Target, a YbjN domain-containing protein from Neisseriaceae: MANNAESTKKAITLYLNKKSLKYKYDEEINCFVLGFSNRNKPDVNFKLTISIQEDGDFIQFFSILKLHSSCNKIQESLFNENLTKKLIKWTILQEEKTAICFVDIFIDEEEEISYRKIDRALKTIQSSINSLTNLFLFD

Starting nanobody (numbered sequentially along the chain): EVQLVESGGGLVQPGRSLTLSCAASGSIEQDDIMGWYRQAPGKQRELVAAIIAVLIRYADSVKGRFTISRDNAKNSIYLQMNSLRPEDTALYYCARIDFDDGINYYWGQGTQVTVSS

Predicted complex (target, then binder):
């Protein structure tokens, strides 16, 4: 089939292997799951999921985080992050004390997702979470 | 050990509706992937619908007809199946993928859905 499903999976796999990042891949859901830590803040650990969708043309990078404090101050901080940071979007799950952030990448038919796009997506999520660590519970 | 128990399967005529339920014995976390899969005779198991927090994914063949939902208070997920077709006939499995200690896959026993005249 002349779609991007296999080439996108291969490009992400090559990126992760080259960076020596540990991951698990689920073929049925077409998702990579990674763990990250911050060596300057060793209590900061989180998971990042890379979801390949739309026959490989849509790639969603996201993390789900438990919130530490009341919603009003958290909402202001996440609004500021959405206004000031490129690529990333944050939202709060209404009935849970949980936030989710995303970076979405769409590629054209027969395009290969570039190493730089993958790298920037992961680094953007890491940077945003690390700048907001006081909002979250890290277990 | 997490146990998943499906219910709600049965024999129905084309065009009718069914609701499948899946109850989990342990807590479901927002970053767990929960979903419905199906396997027809002689075919490979395929994803029907999955939910991660609010992110929902459907197989193309069921979009617009099936709806997955989650009730965290009841530790359950549901699959509302409308406008059923004979090709929806399959054994339907609930699945949980949990990330607490690596990636762990848990499957239910399945519930049979048969759509025929």

All structures and effects on binding below were computed, not measured.

## Step 1: Asp100→Tyr

The starting nanobody was the first template, and its CDR3 residue Asp100 only grazed target Lys47. Relative to the template, Asp100→Tyr was predicted to bind worse. The variant could not be placed reliably on the target. Losing a negative charge near the lysine may have mattered.

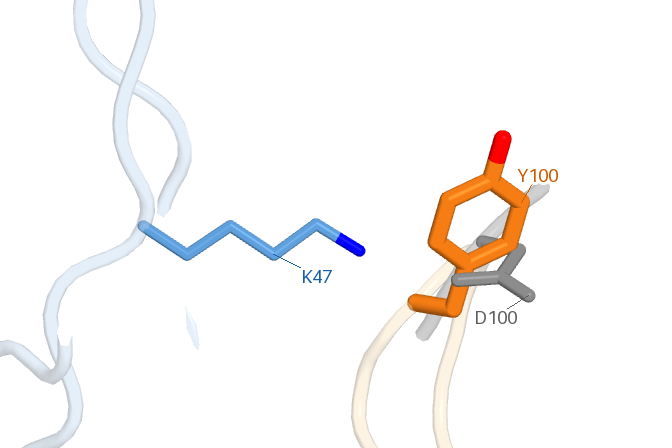
Asp100→Tyr beside target Lys47, with the old side chain gray, the new one orange and the target residue blue. In every panel, a dashed line is a polar contact in that particular model; a bond that most other predictions lack is treated as absent in the text.

## Step 2: Tyr105→Asn

Tyr105, in CDR3, lay against target Asp26 and hydrogen-bonded to it. With Tyr105→Asn, affinity was expected to decrease. No dependable complex emerged. Asparagine can form hydrogen bonds, but was probably too short to replace the ring and its hydroxyl.

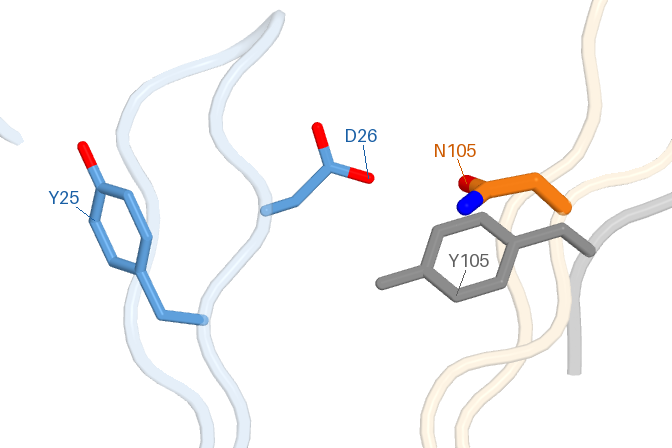
Tyr105→Asn near target Tyr25 and Asp26.

## Step 3: Arg57→Lys and Tyr105→Ala

Arg57, in CDR2, hydrogen-bonded to the backbone of target Ile29, while Tyr105 held target Asp26. The double variant was modelled as binding less strongly than the template. Its placement was uncertain. Losing the tyrosine again was a plausible cause, although this step did not separate the mutations.

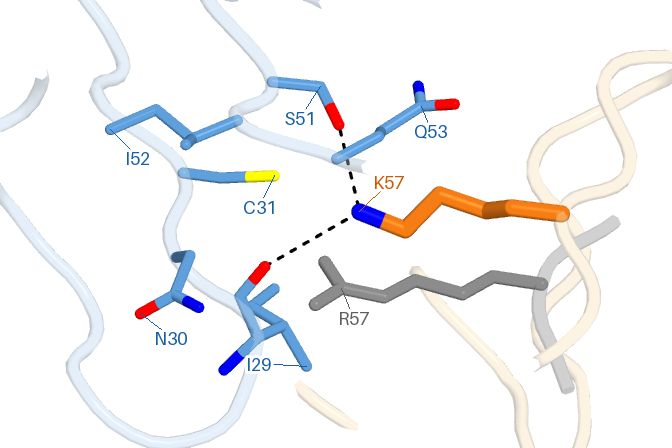
Arg57→Lys near target Ile29, Asn30, Ser51 and Ile52.

## Step 4: Leu55→Gly and Arg57→Gln

In CDR2, Leu55 rested on target Phe62 and Phe102, and Arg57 bonded to the backbone of target Ile29. According to the prediction, these mutations left the binder about as good at holding the target, and the template was retained.

Gly55 only skimmed target Gln53 and Gln60, while Gln57 lay against target Ile29 and hydrogen-bonded to the target backbone at Ile29 and Ile52. Hydrogen bonds to target Glu96 disappeared. Gains at position 57 may have offset the losses.

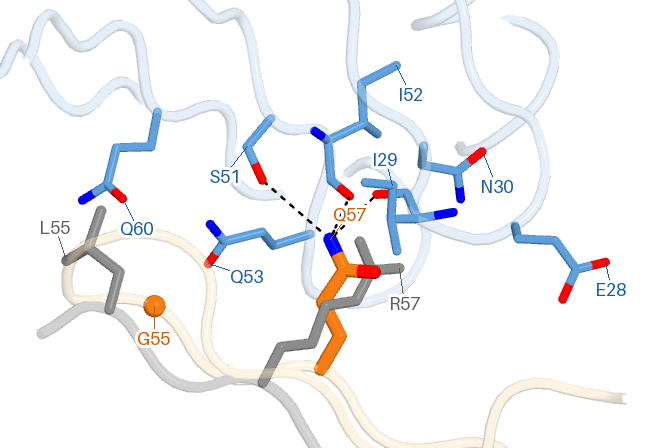
Leu55→Gly and Arg57→Gln near target Ile29, Ile52, Gln53 and Gln60.

## Step 5: Phe99→Asp

Phe99, in CDR3, leaned on target Val33 and Lys47 and made a backbone hydrogen bond to the lysine. With Phe99→Asp in place, predicted binding fell. No convincing bound arrangement was found. A small, charged side chain was probably a poor substitute for a nonpolar ring, even near a lysine.

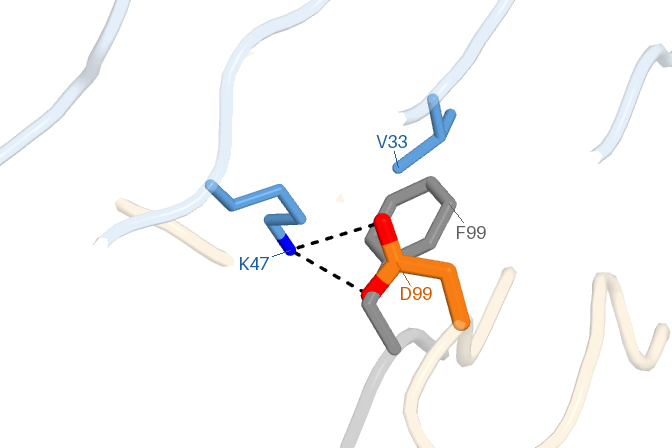
Phe99→Asp near target Val33 and Lys47.

## Step 6: Ile52→Leu

The binder's Ile52, in CDR2, touched target Phe62. With Ile52→Leu installed, the nanobody was predicted to be a roughly equivalent binder, so the template stayed. Leu52 reached target Phe62 and Ile64, but a hydrogen bond to target Glu96 and a contact with target Glu28 were lost elsewhere. This hydrophobic patch seemed to accept more than one aliphatic shape.

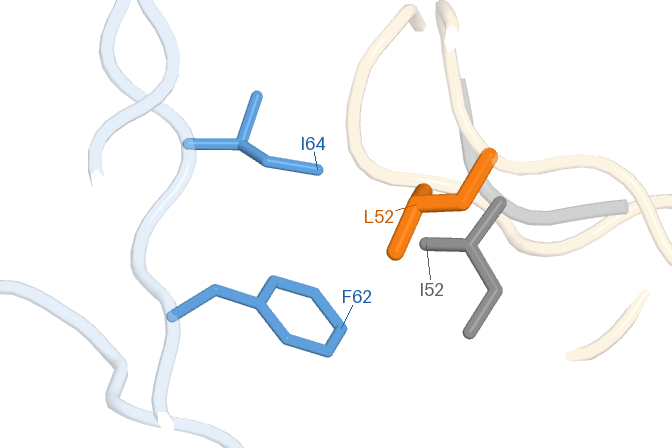
Ile52→Leu near target Phe62 and Ile64.

## Step 7: Ile33→Leu and Ile103→Trp

Ile33, in CDR1, contacted target Ile29, and Ile103, in CDR3, contacted target Lys24. Compared with the template, this pair of mutations was expected to bind worse. The model gave no trustworthy contacts. Either altered branching at 33 or added bulk at 103 could have disturbed the fit.

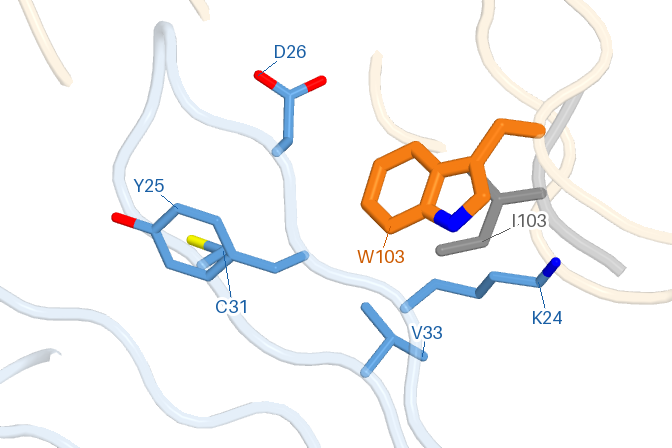
Ile103→Trp near target Lys24, Tyr25, Asp26, Cys31 and Val33.

## Step 8: Val54→Asp

Val54, in CDR2, sat against target Leu93. On making Val54→Asp, computed affinity decreased. The binding geometry was left unresolved, but a carboxylate against leucine would likely shed water without gaining a polar partner.

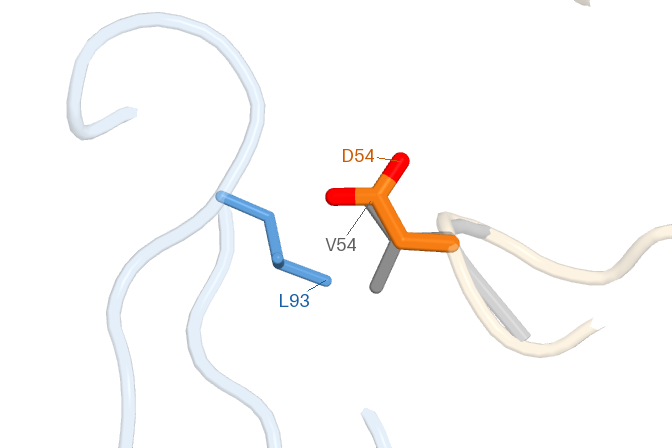
Val54→Asp beside target Leu93.

## Step 9: Ile56→Thr

Ile56, in CDR2, had no consistent contact with the target. The Ile56→Thr variant was predicted to bind far more strongly than the template, and replaced it.

Thr56 made no lasting contact either. However, binder Ala53, Arg57 and Phe99 gained contacts with target Ile100, Gln53 and Asp26, respectively, while losses included the salt bridge from binder Glu29 to target Lys66. The effect was presumably indirect, with the smaller, more polar residue letting the loop settle differently.

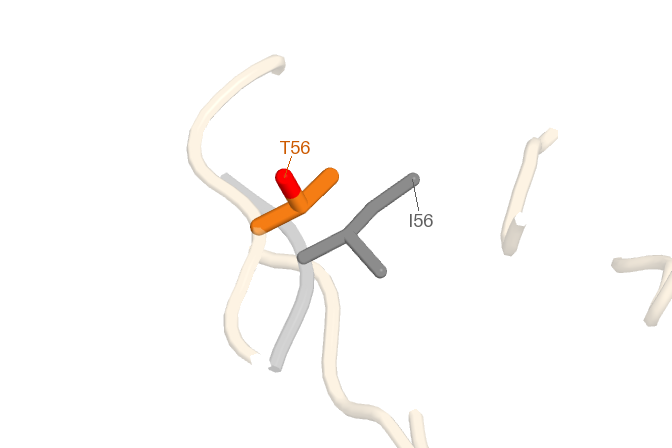
Ile56→Thr, with no target residue close enough to be drawn.

## Step 10: Asp31→Leu and Ile52→Pro

In the new template, CDR1 residue Asp31 formed a salt bridge with target Lys47 and touched target Ile64. Binder Ile52 lay on target Phe62 and Ile64. According to the prediction, the mutations made the binder far worse at holding the target. No reliable complex was obtained. Leucine cannot form the salt bridge and proline could distort CDR2, so either might have been responsible.

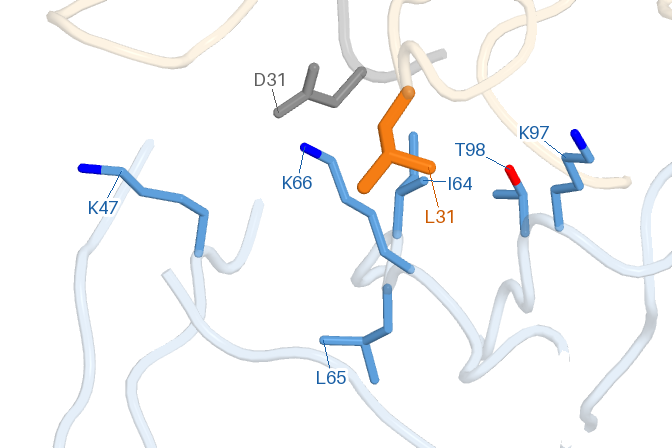
Asp31→Leu near target Lys47, Ile64 and Lys66.

## Step 11: Ala53→Trp

Ala53, in CDR2, rested against target Ile100. With Ala53→Trp in place, modelled binding fell sharply. Trp53 touched target Leu93, Thr98 and Ile100, but binder Arg45 lost its salt bridge to target Glu28, and Arg57 its hydrogen bond to target Ser51. The large ring probably pushed the binder out of position.

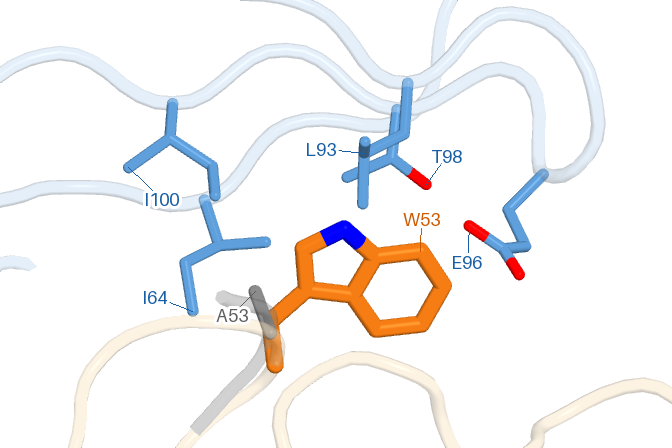
Ala53→Trp near target Leu93, Thr98 and Ile100.

## Step 12: Arg57→Lys

Binder Arg57 hydrogen-bonded to the target's Ile29 backbone and Ser51, and lay against its Gln53. With Arg57→Lys installed, the nanobody was predicted to be a superior binder and became the template.

Lys57 kept those contacts and added hydrogen bonds to the target backbone at Asn30 and Ile52. Its compact ammonium group probably fitted among the backbone oxygens better than arginine's broad, flat tip. This pointed to Tyr105→Ala as the problem in step 3, although the template had since changed.

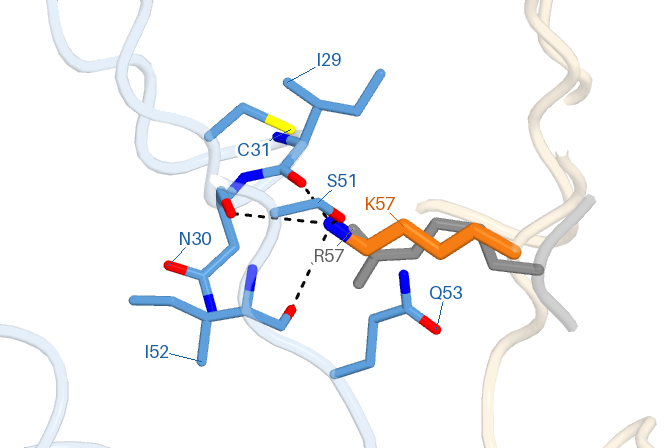
Arg57→Lys among target Ile29, Asn30, Ser51, Ile52 and Gln53.

## Step 13: Gln30→Trp

Gln30, in CDR1, contacted target Glu96 and Thr98. Relative to the template, Gln30→Trp was computed to bind worse. Trp30 lay against target Leu93, Gln94 and Thr98, while binder Lys57 lost contact with target Gln53. This fairly polar spot may have suited a flexible amide better than a rigid ring.

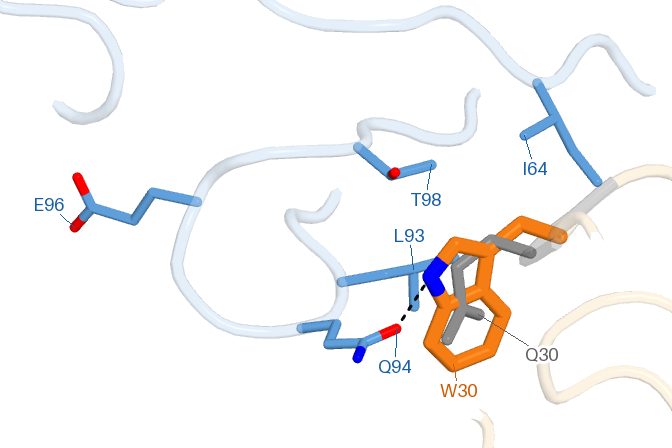
Gln30→Trp near target Leu93, Gln94, Glu96 and Thr98.

## Step 14: Val54→Met and Gly102→Asp

Binder Val54 sat on target Leu93, and Gly102, in CDR3, scarcely reached target Lys24. With both mutations, affinity was expected to decrease greatly.

The new residues kept much the same contacts, but binder Ile52 and Ala53 parted from target Ile64 and Ile100, and the salt bridge to target Glu28 broke. The longer methionine may have displaced CDR2, or replacing glycine may have strained CDR3.

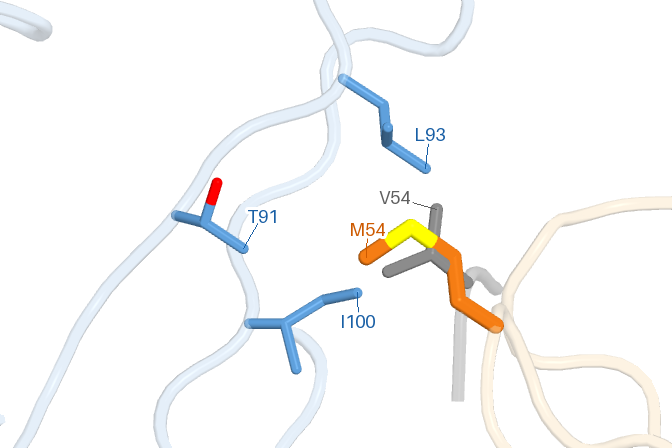
Val54→Met near target Thr91, Leu93 and Ile100.

## Step 15: Ile103→Leu

Binder Ile103 lay across target Lys24 and Asp26. In the model, the Ile103→Leu variant bound far less strongly than the template. Leu103 retained only Asp26, and framework residues Arg45 and Leu47 lost their hold on target Glu28 and Ile29. Moving the side-chain branch may have shifted the binder, though the local change hardly explained so large a drop.

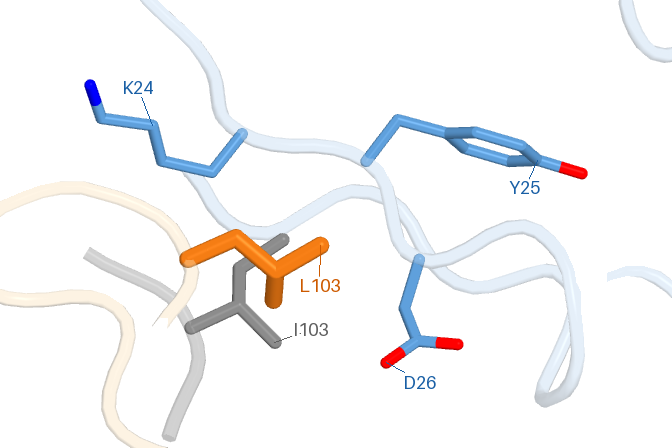
Ile103→Leu near target Lys24, Tyr25 and Asp26.

## Step 16: Ile52→Val and Phe99→Trp

Binder Ile52 touched target Phe62 and Ile64. Phe99 lay on target Lys24, Asp26 and Val33, with a backbone hydrogen bond to Lys24. According to the prediction, the mutations made the binder better at holding the target, and both entered the template.

Val52 and Trp99 preserved those contacts, and Trp99 also reached target Cys31. The larger ring plausibly covered the target's strands more fully, but neither mutation was tested alone.

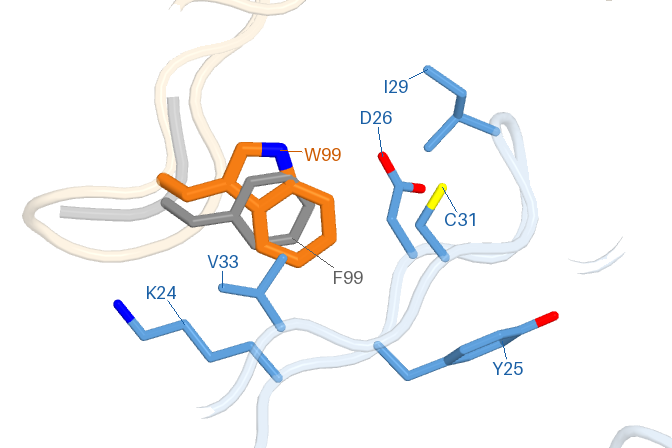
Phe99→Trp near target Lys24, Asp26, Cys31 and Val33.

## Step 17: Ala53→Gly

Binder Ala53 still rested on target Ile100. With Ala53→Gly in place, predicted binding fell steeply. The variant had no well-defined position on the target. Removing the methyl group probably cost a snug contact and made CDR2 more flexible.

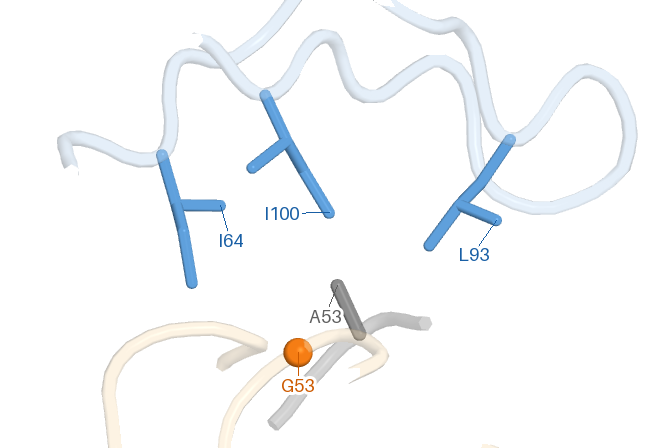
Ala53→Gly near target Ile64, Leu93 and Ile100.

## Step 18: Ile103→Val

The template's Ile103 contacted target Lys24 and Asp26. With Ile103→Val installed, the nanobody was expected to be about an equivalent binder, and the mutation was not kept.

Val103 touched only Asp26, while binder Trp99 gained contacts with target Tyr25 and Ile29. Leucine had also lost Lys24, so that loss alone could not explain step 15. Valine's isoleucine-like branching may have helped, or Trp99 may have compensated.

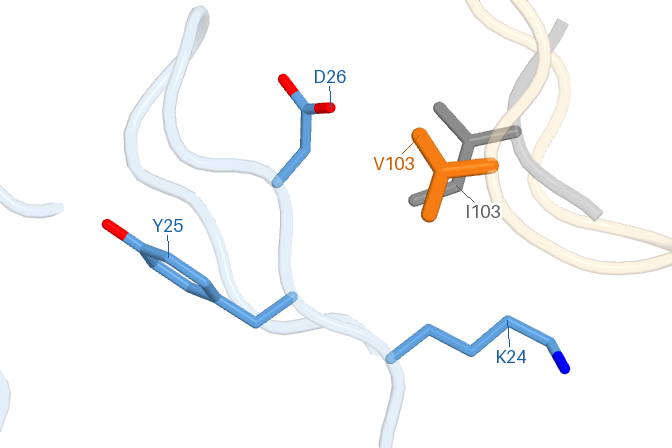
Ile103→Val near target Lys24, Tyr25 and Asp26.

## The resulting design

The best design was that of step 16, carrying Ile52→Val, Ile56→Thr, Arg57→Lys and Phe99→Trp. It was predicted to bind far better than the start, with a confidently modelled interface.

Final sequence: EVQLVESGGGLVQPGRSLTLSCAASGSIEQDDIMGWYRQAPGKQRELVAAIVAVLTKYADSVKGRFTISRDNAKNSIYLQMNSLRPEDTALYYCARIDWDDGINYYWGQGTQVTVSS

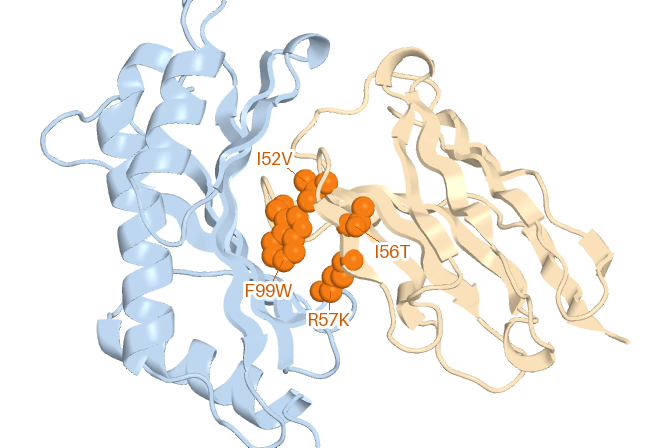
The final complex, with the target pale blue, the binder pale orange and side chains that differ from the start as orange spheres.

## What this target wants from a binder

The predictions favored modest nonpolar CDR2 side chains against the target's Phe62, Ile64, Leu93 and Ile100. That meant an aliphatic residue at binder position 52, alanine at 53 and valine at 54, with Leu55 adding contact but seeming less essential. Threonine was strongly preferred to isoleucine at 56, despite making no steady contact, and lysine at 57 suited the polar site around target Ser51.

In CDR3, they favored a large aromatic at 99, isoleucine or valine at 103 and tyrosine at 105, together covering the region around target Lys24 and Asp26. In the final model, binder Asp100, Arg45 and Lys63 formed salt bridges with target Lys47, Glu28 and Glu54, respectively, although the latter two binder positions were never varied.

The predictions disfavored aspartate at binder positions 54 and 99, tryptophan at 30 and 53, glycine at 53, tyrosine at 100, leucine at 103 and short side chains at 105. They also argued against chasing an isolated contact: the salt bridge from binder Glu29 to target Lys66 returned in steps 11, 13 and 15, each time in a variant predicted to bind worse.